# Reading a nanobody interface on a coiled-coil protein

Our starting design is a 121-residue nanobody that sits against the helices of coiled-coil domain-containing protein 22 from Cellvibrionales. The target sequence may represent just one domain of that protein.

Target: MGKREAYIEKAQAKIDEQAAKIDGLKARLKGEVADKKIETHEQIDKLESKLKTAKGKLAEVADAAEDNWEKLAGKFDDLADDLGAAVKKFFR

Starting design: QVQLVESGGGLVQAGGSLRLSCAASGFTISNSALYWYRQAPGKEREWVAAISASDGSMRYADSVKGRFTISRDNAKNTVYLQMNSLKPEDTAVYYCNVYDLSDPVRVKNYWGQGTQVTVSA

A model of the two together, with the target as the first chain:
């Protein structure tokens, strides 16, 4: 298994974990009152945007030239950390 | 079931040409990063050529620039490697590698079984 391939596998697992947590948050909110739902939907939309941005960066890592993918991987790490921190706030 | 099947390898004299094909099934290559790798006996697998999923740009290893051309036919779901001006050092098993980027949640990586290219002096 090549270095890029191994990195993408680990990175994809991180994305899958956060996506599952976001799905759990959406399920939890089904029973809430309308006013609370509106504010919380905006916060969930922000998490989904961060997830989409991180997935897009991982796609760029997969699509990158051989001498450039590690630089993009570093940018993915930053986005994944930011996403993880944002999601964690909902589970404290 | 996802599958990548390479074909078109064989024995050719130095200076000759071959065209490799990689037929994909179980997914479409239209939104995929497309790669050719090769592995010579006793050596590590090395990158040869790519087509970018995002802009369709084509990239080549320095050792094959000007001699090899990667292309695709989305209607046939197939990737090609046209190899011209072949040299004995091009002797290797050639592998098709695809990252399917169509799923917004998951990057999926696939490899073919390889096809042997042998270039005689």
């Amino acid at each position: 298994m090549g270095k890029r391939e191994a990195y993408i596998e680990k990175a994809q697992a991180k994305i899958d974990e956060q996506a599952a947590k976001i799905d759990g948050l959406k399920a939890r909110l089904k029973g809430e009152v309308a006013d609370k739902k509106i504010e919380t939907h905006e916060q969930i939309d922000k998490l989904e945007s961060k997830l989409k941005t991180a997935k897009g960066k991982l796609a760029e890592v997969a699509d990158a030239a051989e001498d450039n993918w590690e630089k993009l991987a570093g940018k993915f790490d930053d986005l994944a950390d930011d996403l993880g921190a944002a999601v964690k706030k909902f589970f404290r | 079931q996802v599958q990548l099947v390479e074909s078109g390898g064989g024995l050719v004299q130095a200076g000759g040409s071959l065209r490799l094909s990689c037929a994909a099934s179980g997914f479409t290559i239209s939104n995929s990063a497309l790669y050719w790798y090769r592995q010579a006996p006793g050596k590590e697998r090395e990158w040869v050529a790519a087509i970018s999923a995002s802009d369709g740009s084509m990239r080549y290893a320095d050792s094959v620039k000007g001699r090899f051309t990667i292309s695709r036919d989305n209607a046939k779901n197939t990737v090609y490697l046209q190899m011209n001006s072949l040299k004995p050092e091009d002797t290797a098993v050639y592998y098709c590698n695809v990252y399917d980027l169509s799923d917004p949640v998951r990057v999926k990586n696939y490899w073919g079984q390889g096809t042997q290219v042998t270039v005689s002096a």

All structures and binding effects here are computed, and none are measured. Residues are numbered sequentially along each chain, without an antibody numbering scheme.

The binder's CDR3 loop lies across two helical stretches of the target, one carrying E5, I8, Q12 and D16, the other K55, L58, A59 and A62. CDR1 and CDR2 gather around target D63 and the loop that follows it, while framework residues W47 and W111 reach target E66 and E5, respectively. Each step mutates the best design so far and is compared with it.

## The CDR2 and CDR3 contacts

Step 1. Is A53P a predicted gain, a loss or neutral for binding? In CDR2, A53 hydrogen-bonds to target D63 through its backbone.

Result: A predicted loss, so A53 stays. The variant cannot be placed on the target with confidence. Proline lacks a backbone NH and restricts the shape of a turn, either of which could disturb the fit around D63.

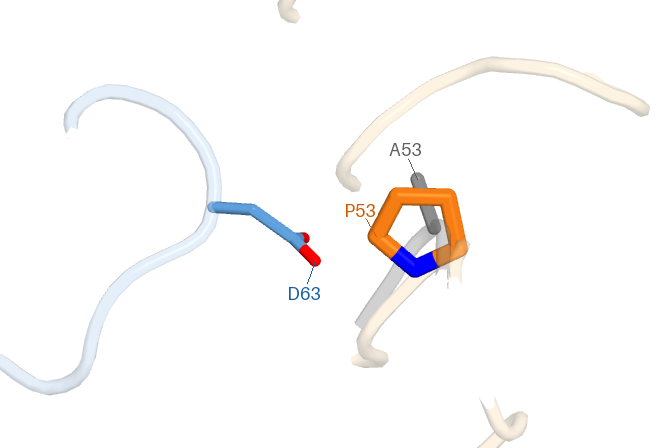
A53P is overlaid on the earlier pose beside target D63, with the old side chain in gray, the new one in orange and the target in blue. Each close-up shows one of several predicted models, with close polar atoms joined by dashes; the text follows the consensus of the predictions, so the two can differ.

Step 2. Does N109E weaken or strengthen the modelled grip? N109, in CDR3, rests against target E5 and hydrogen-bonds to it.

Result: It weakens the modelled grip sharply and is dropped. No reliable pose emerges. The likely trouble is repulsion, since a negative charge replaces a neutral amide next to an acidic target residue.

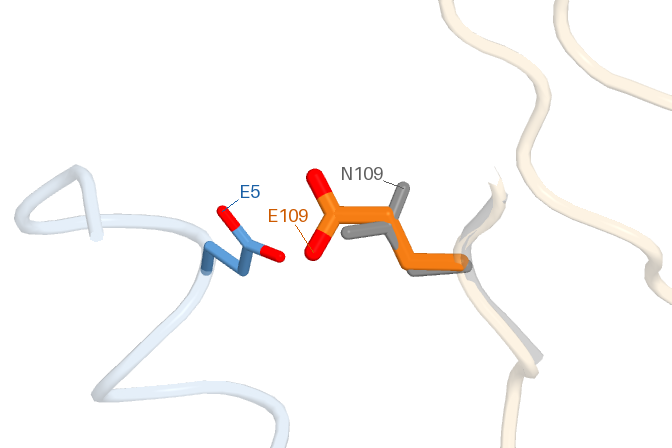
N109E is overlaid on the earlier pose near target E5.

Step 3. With V107L, should we expect a better binder? V107, in CDR3, nestles against target K55, L58 and A59, and its backbone hydrogen-bonds to target Q12.

Result: No, expect a decline, and we keep valine. The binding pose becomes uncertain. Leucine is also hydrophobic but reaches farther, which suggests there is little spare room between these helices.

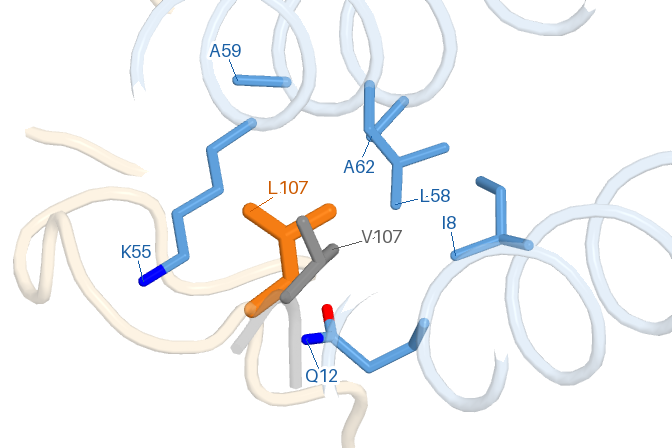
V107L is shown among target I8, Q12, K55, L58, A59 and A62.

Step 4. Does R59F hurt or help predicted binding? R59, in CDR2, hydrogen-bonds to the backbone of target A64 and lies against target A65.

Result: It hurts predicted binding badly and is discarded. There is no trustworthy pose to inspect, but a rigid, nonpolar ring probably suits this loop's backbone less well than a flexible hydrogen-bond donor.

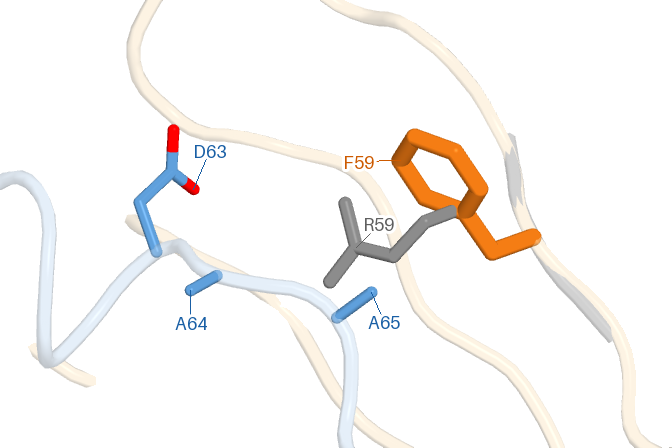
R59F is overlaid on the earlier pose by target D63, A64 and A65.

Step 5. Is Y99D a predicted upgrade or a downgrade? Y99, at the base of CDR3, covers target I8 and A62.

Result: A large predicted downgrade, leaving the starting design in place. The complex is no longer confidently modelled. Aspartate presumably leaves this hydrophobic patch uncovered while bringing a charge up against it.

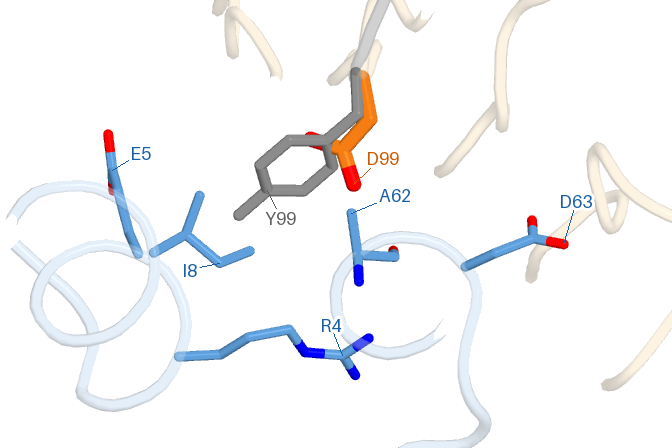
Y99D is overlaid on the earlier pose near target R4, E5, I8, A62 and D63.

## CDR1, the CDR3 tip and the base of CDR2

Step 6. Do Y35H and V105F together make a predicted gain, a loss or neither? In CDR1, Y35 hydrogen-bonds to target R4 and the backbone of target A62 and A64. In CDR3, V105 makes a backbone hydrogen bond to target Q12.

Result: A predicted gain, and both mutations carry forward. H35 retains only the bond to A62. F105 keeps the Q12 bond, adds a backbone bond to target K55 and leans on that lysine. An aromatic ring suits lysine's long hydrocarbon stem, but we cannot divide the credit between the mutations.

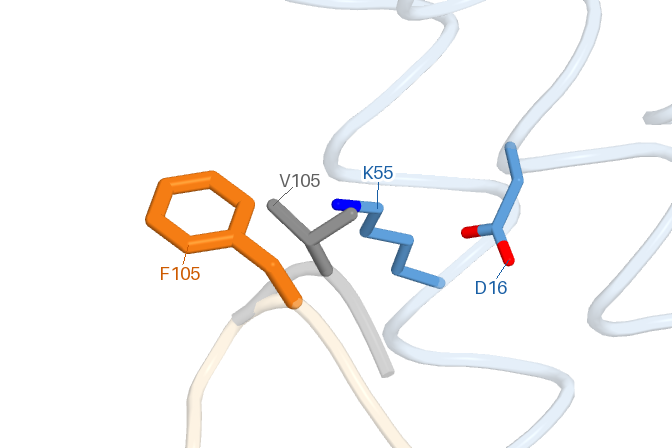
V105F is shown with target D16 and K55.

Step 7. Does I51H weaken or strengthen the modelled grip? I51, at the start of CDR2, only grazes target D63.

Result: It strengthens the modelled grip greatly and joins the best design so far. H51 is just as marginal a contact, so the interface offers no direct explanation. An effect on how CDR2 is held is possible, but that is a guess.

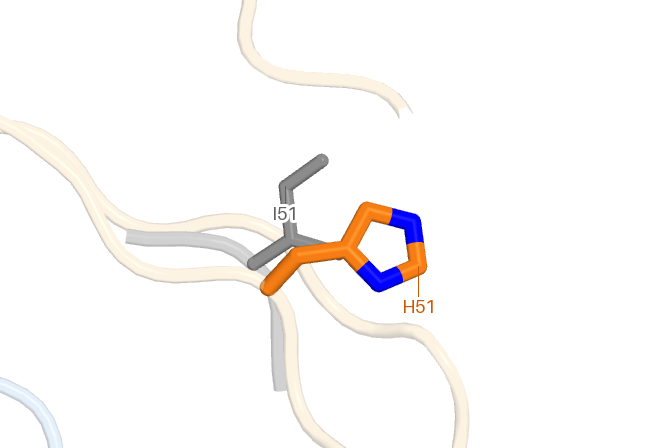
I51H is shown with no target residue close enough to draw.

## Around target D63

Step 8. Should we expect S54R to improve binding? S54, in CDR2, hydrogen-bonds to target D63 through both its backbone and its side chain.

Result: No, expect no meaningful change, so serine stays. R54 keeps the backbone bond, loses the side-chain bond and forms no salt bridge. The serine hydroxyl appears dispensable.

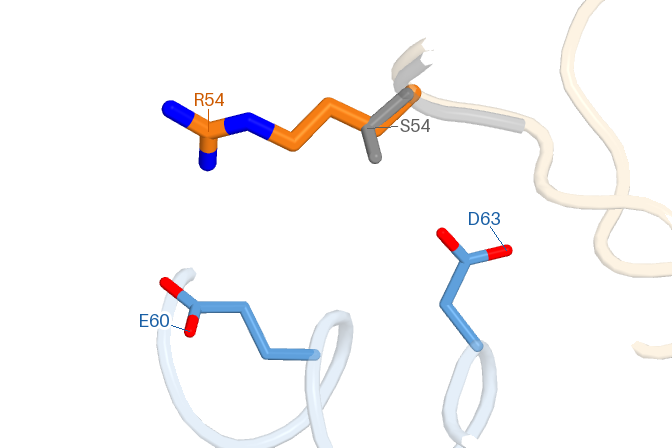
S54R is shown near target E60 and D63.

Step 9. Do S52R and P104I hurt or help predicted binding? S52, in CDR2, hydrogen-bonds to target D63, while P104, in CDR3, merely brushes target K52 and K55.

Result: They hurt predicted binding severely, and neither is kept. R52 presses against D63 and forms a salt bridge, and I104 just skims K55. Elsewhere, binder L101 and D103 lose their backbone bonds to K55, and binder F105 loses contact with target L51. A bulky arginine could shift the binder, or losing proline could loosen CDR3. Either way, a new salt bridge does not guarantee a better design.

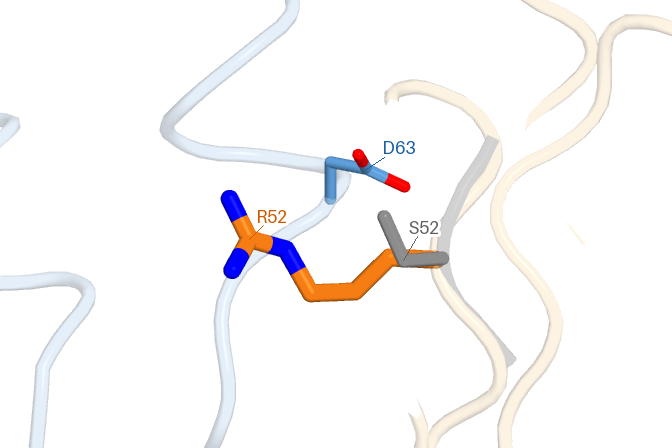
S52R is shown beside target D63.

Step 10. Is the A33K and D103W pair a predicted upgrade or a downgrade? A33, in CDR1, sits against target D63, and D103, in CDR3, hydrogen-bonds to target K55 through its backbone.

Result: A steep predicted downgrade, and both are dropped. The variant has no dependable pose. Lysine may crowd a spot that fits alanine, or tryptophan may distort CDR3, and this step cannot tell those apart.

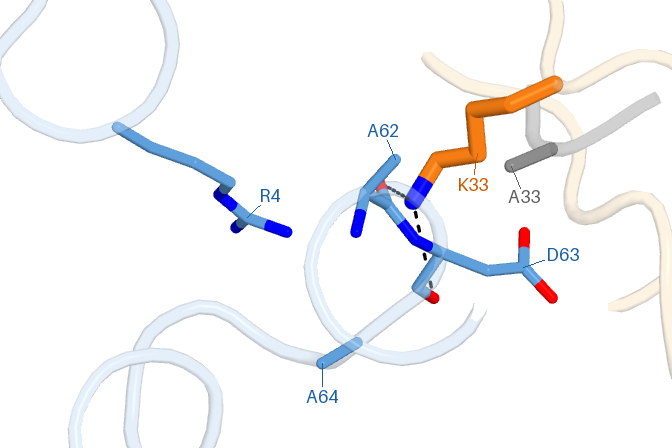
A33K is shown near target R4, A62, D63 and A64.

## CDR3 along the helices

Step 11. Is L101F a predicted gain, a loss or neutral? L101 touches target A59 and makes a backbone hydrogen bond to target K55.

Result: A predicted gain, and F101 enters the best design so far. It keeps both interactions and extends over target A62 and D63. Binder V107 also shifts its contacts, leaving target I8 and regaining K55 and A59. The small alanines probably offer a shallow surface that a flat ring covers better than leucine does.

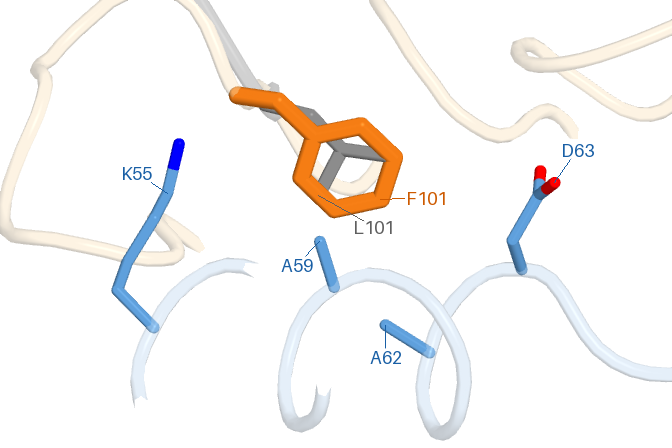
L101F is shown against target K55, A59, A62 and D63.

Step 12. Does Y99F weaken or strengthen the modelled grip? Y99 still lies on target I8 and A62.

Result: It weakens the modelled grip, so tyrosine stays. F99 touches the same residues, leaving the decline unexplained by contacts. The hydroxyl is the only chemical difference, so it seems to contribute something beyond the ring's packing.

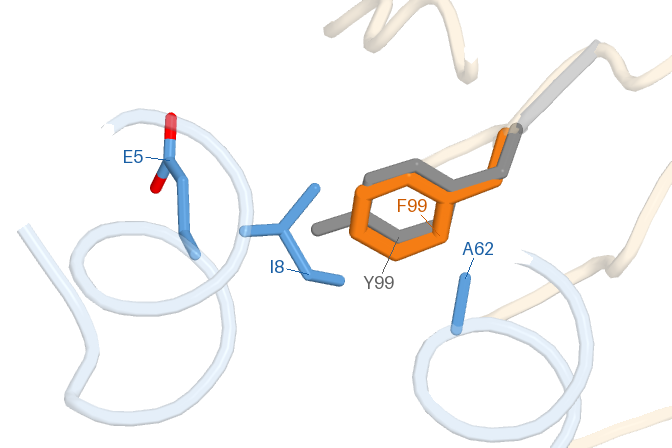
Y99F is shown with target E5, I8 and A62.

Step 13. Should we expect N109K to improve the binder? N109 hydrogen-bonds to target E5.

Result: No, expect about the same binding, and N109 remains. K109 lies along E5 and forms a salt bridge, which may be worth no more than the hydrogen bond it replaces. Alongside N109E, this suggests the site accepts a neutral or positive partner but resists a negative one.

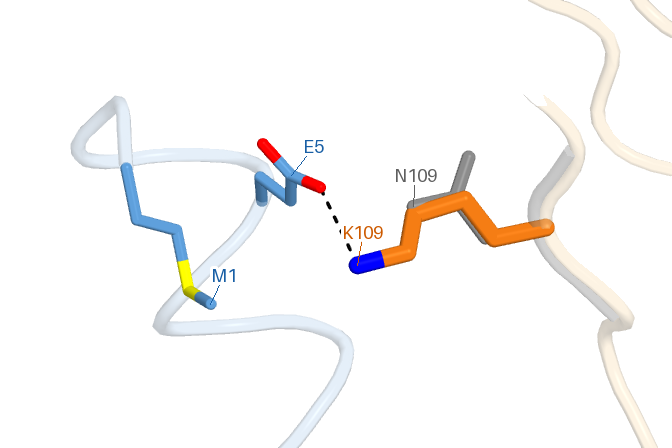
N109K is shown near target M1 and E5.

Step 14. Do Y99V and D103E hurt or help predicted binding? Y99 spans target I8 and A62, and the backbone of D103 bonds to target K55.

Result: They hurt predicted binding heavily and are set aside. No convincing pose is found. Valine may be too short to span the patch, in keeping with the other replacements of Y99, though D103E could share the blame.

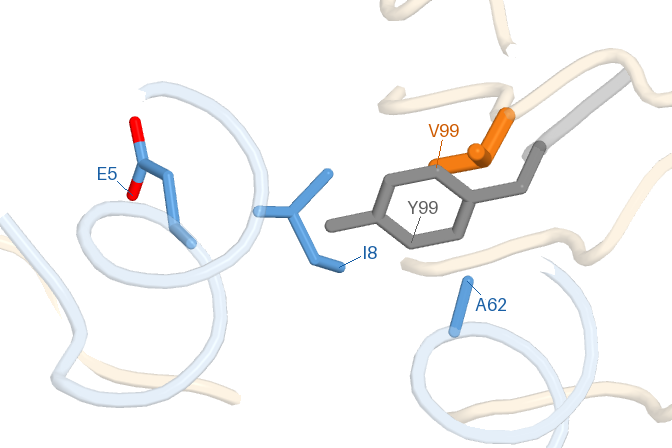
Y99V is shown near target E5, I8 and A62.

## The CDR2 turn and the middle of CDR3

Step 15. Is combining A53N and F105Y a predicted upgrade or a downgrade? A53 makes its backbone bond to target D63. F105 now rests on target L51 and K52, with a backbone bond to target Q12.

Result: Neither, a predicted sideways move, and the pair is not adopted. All of these contacts survive. Asparagine keeps the backbone NH that proline lacked, and tyrosine keeps the ring, so both may be tolerated, although opposing effects could also cancel.

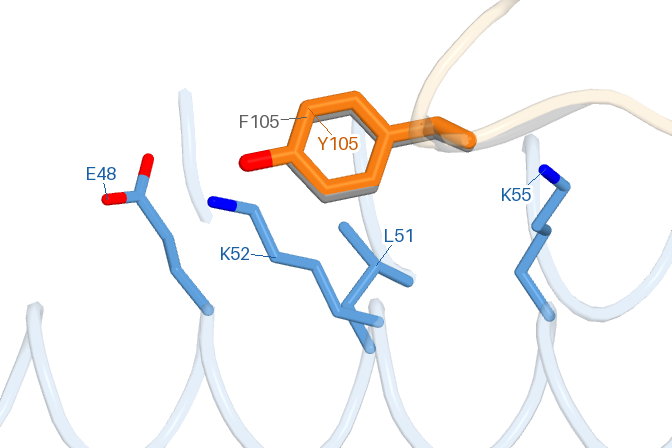
F105Y is shown with target E48, L51, K52 and K55.

Step 16. Is V107N a predicted gain, a loss or neutral? V107 is tucked against target K55, L58 and A59, with its backbone bonded to target Q12.

Result: A large predicted loss, so valine stays. The binder's placement becomes unreliable. Asparagine puts a polar amide into a largely hydrophobic niche. Together with V107L, this suggests that both shape and nonpolar character matter.

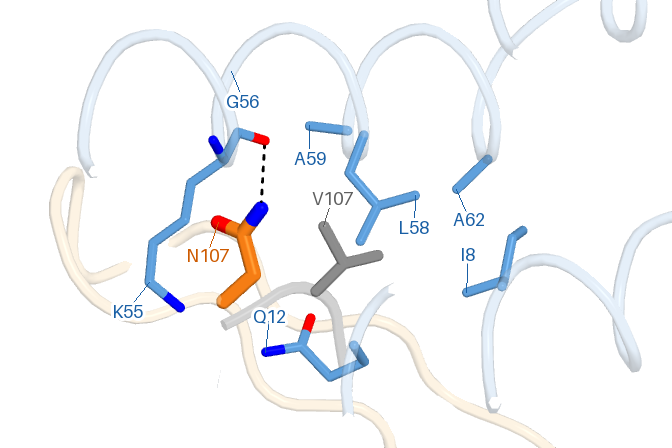
V107N is shown among target I8, Q12, K55, L58, A59 and A62.

Step 17. Does S54G weaken or strengthen the modelled grip? S54 holds target D63 with backbone and side-chain hydrogen bonds.

Result: Neither, the modelled grip is essentially unchanged, and we keep S54. G54 gives up the bonds and scarcely reaches D63. As S54R also suggested, this position seems to contribute less than its contacts imply.

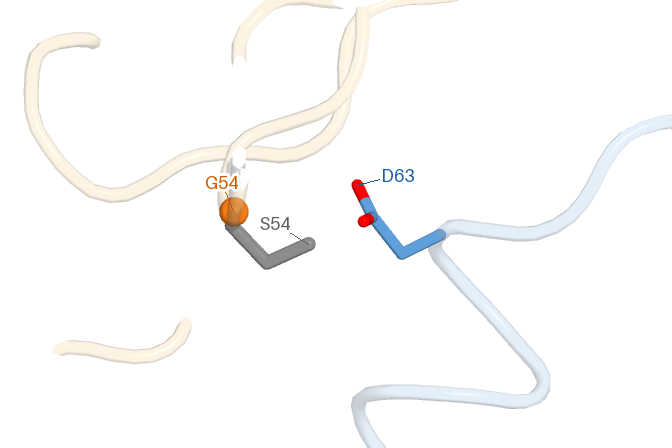
S54G is shown near target D63.

Step 18. Should we expect D103G to improve binding? D103 meets the target through its backbone bond to K55.

Result: No, expect a decline, and D103 is retained. G103 keeps that bond, so no lost contact explains the drop. Glycine may make CDR3 too flexible, or the aspartate may help hold the loop in shape.

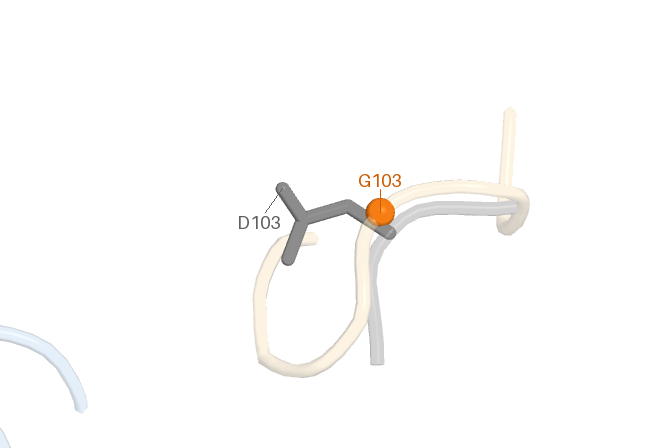
D103G is shown with no target residue near enough to draw.

## What this target wants from a binder

The best design overall comes from step 11 and carries Y35H, I51H, L101F and V105F. It has a confidently modelled interface and is predicted to bind far better than the starting design.

Final design: QVQLVESGGGLVQAGGSLRLSCAASGFTISNSALHWYRQAPGKEREWVAAHSASDGSMRYADSVKGRFTISRDNAKNTVYLQMNSLKPEDTAVYYCNVYDFSDPFRVKNYWGQGTQVTVSA

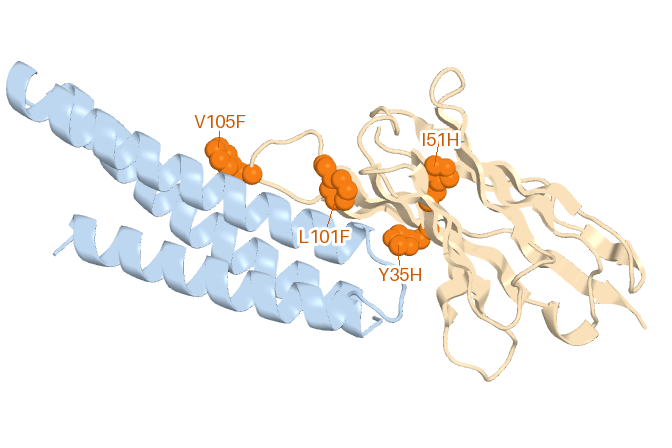
The final complex shows the target in pale blue and the binder in pale orange, with side chains that differ from the start as orange spheres.

The predictions favor a CDR3 that fits closely against the target's helices. That means tyrosine at binder position 99 over target I8 and A62, phenylalanine at 101 over target A59 and A62, and compact valine at 107 against target K55, L58 and A59. An aromatic ring at 105 fits over target L51 and K52, though its benefit appears only together with H35. Backbone hydrogen bonds to target Q12 and K55 run along the loop, and aspartate at 103 is preferred to glycine.

On the polar edges, the predictions favor asparagine or lysine at binder position 109 facing target E5, and arginine over phenylalanine at 59 beside target A65. Binder R106 keeps its salt bridge to target D16, but its importance is untested. Near target D63, the small A33 and S52 are the cautious choices, while position 54 is forgiving. Histidine at 51 brings a large predicted gain that its contacts do not explain.

The predictions argue against proline at binder position 53, a negative charge at 109, a longer or polar side chain at 107, and trading away Y99. They also give no support to adding positive charge simply because an acidic target residue is nearby.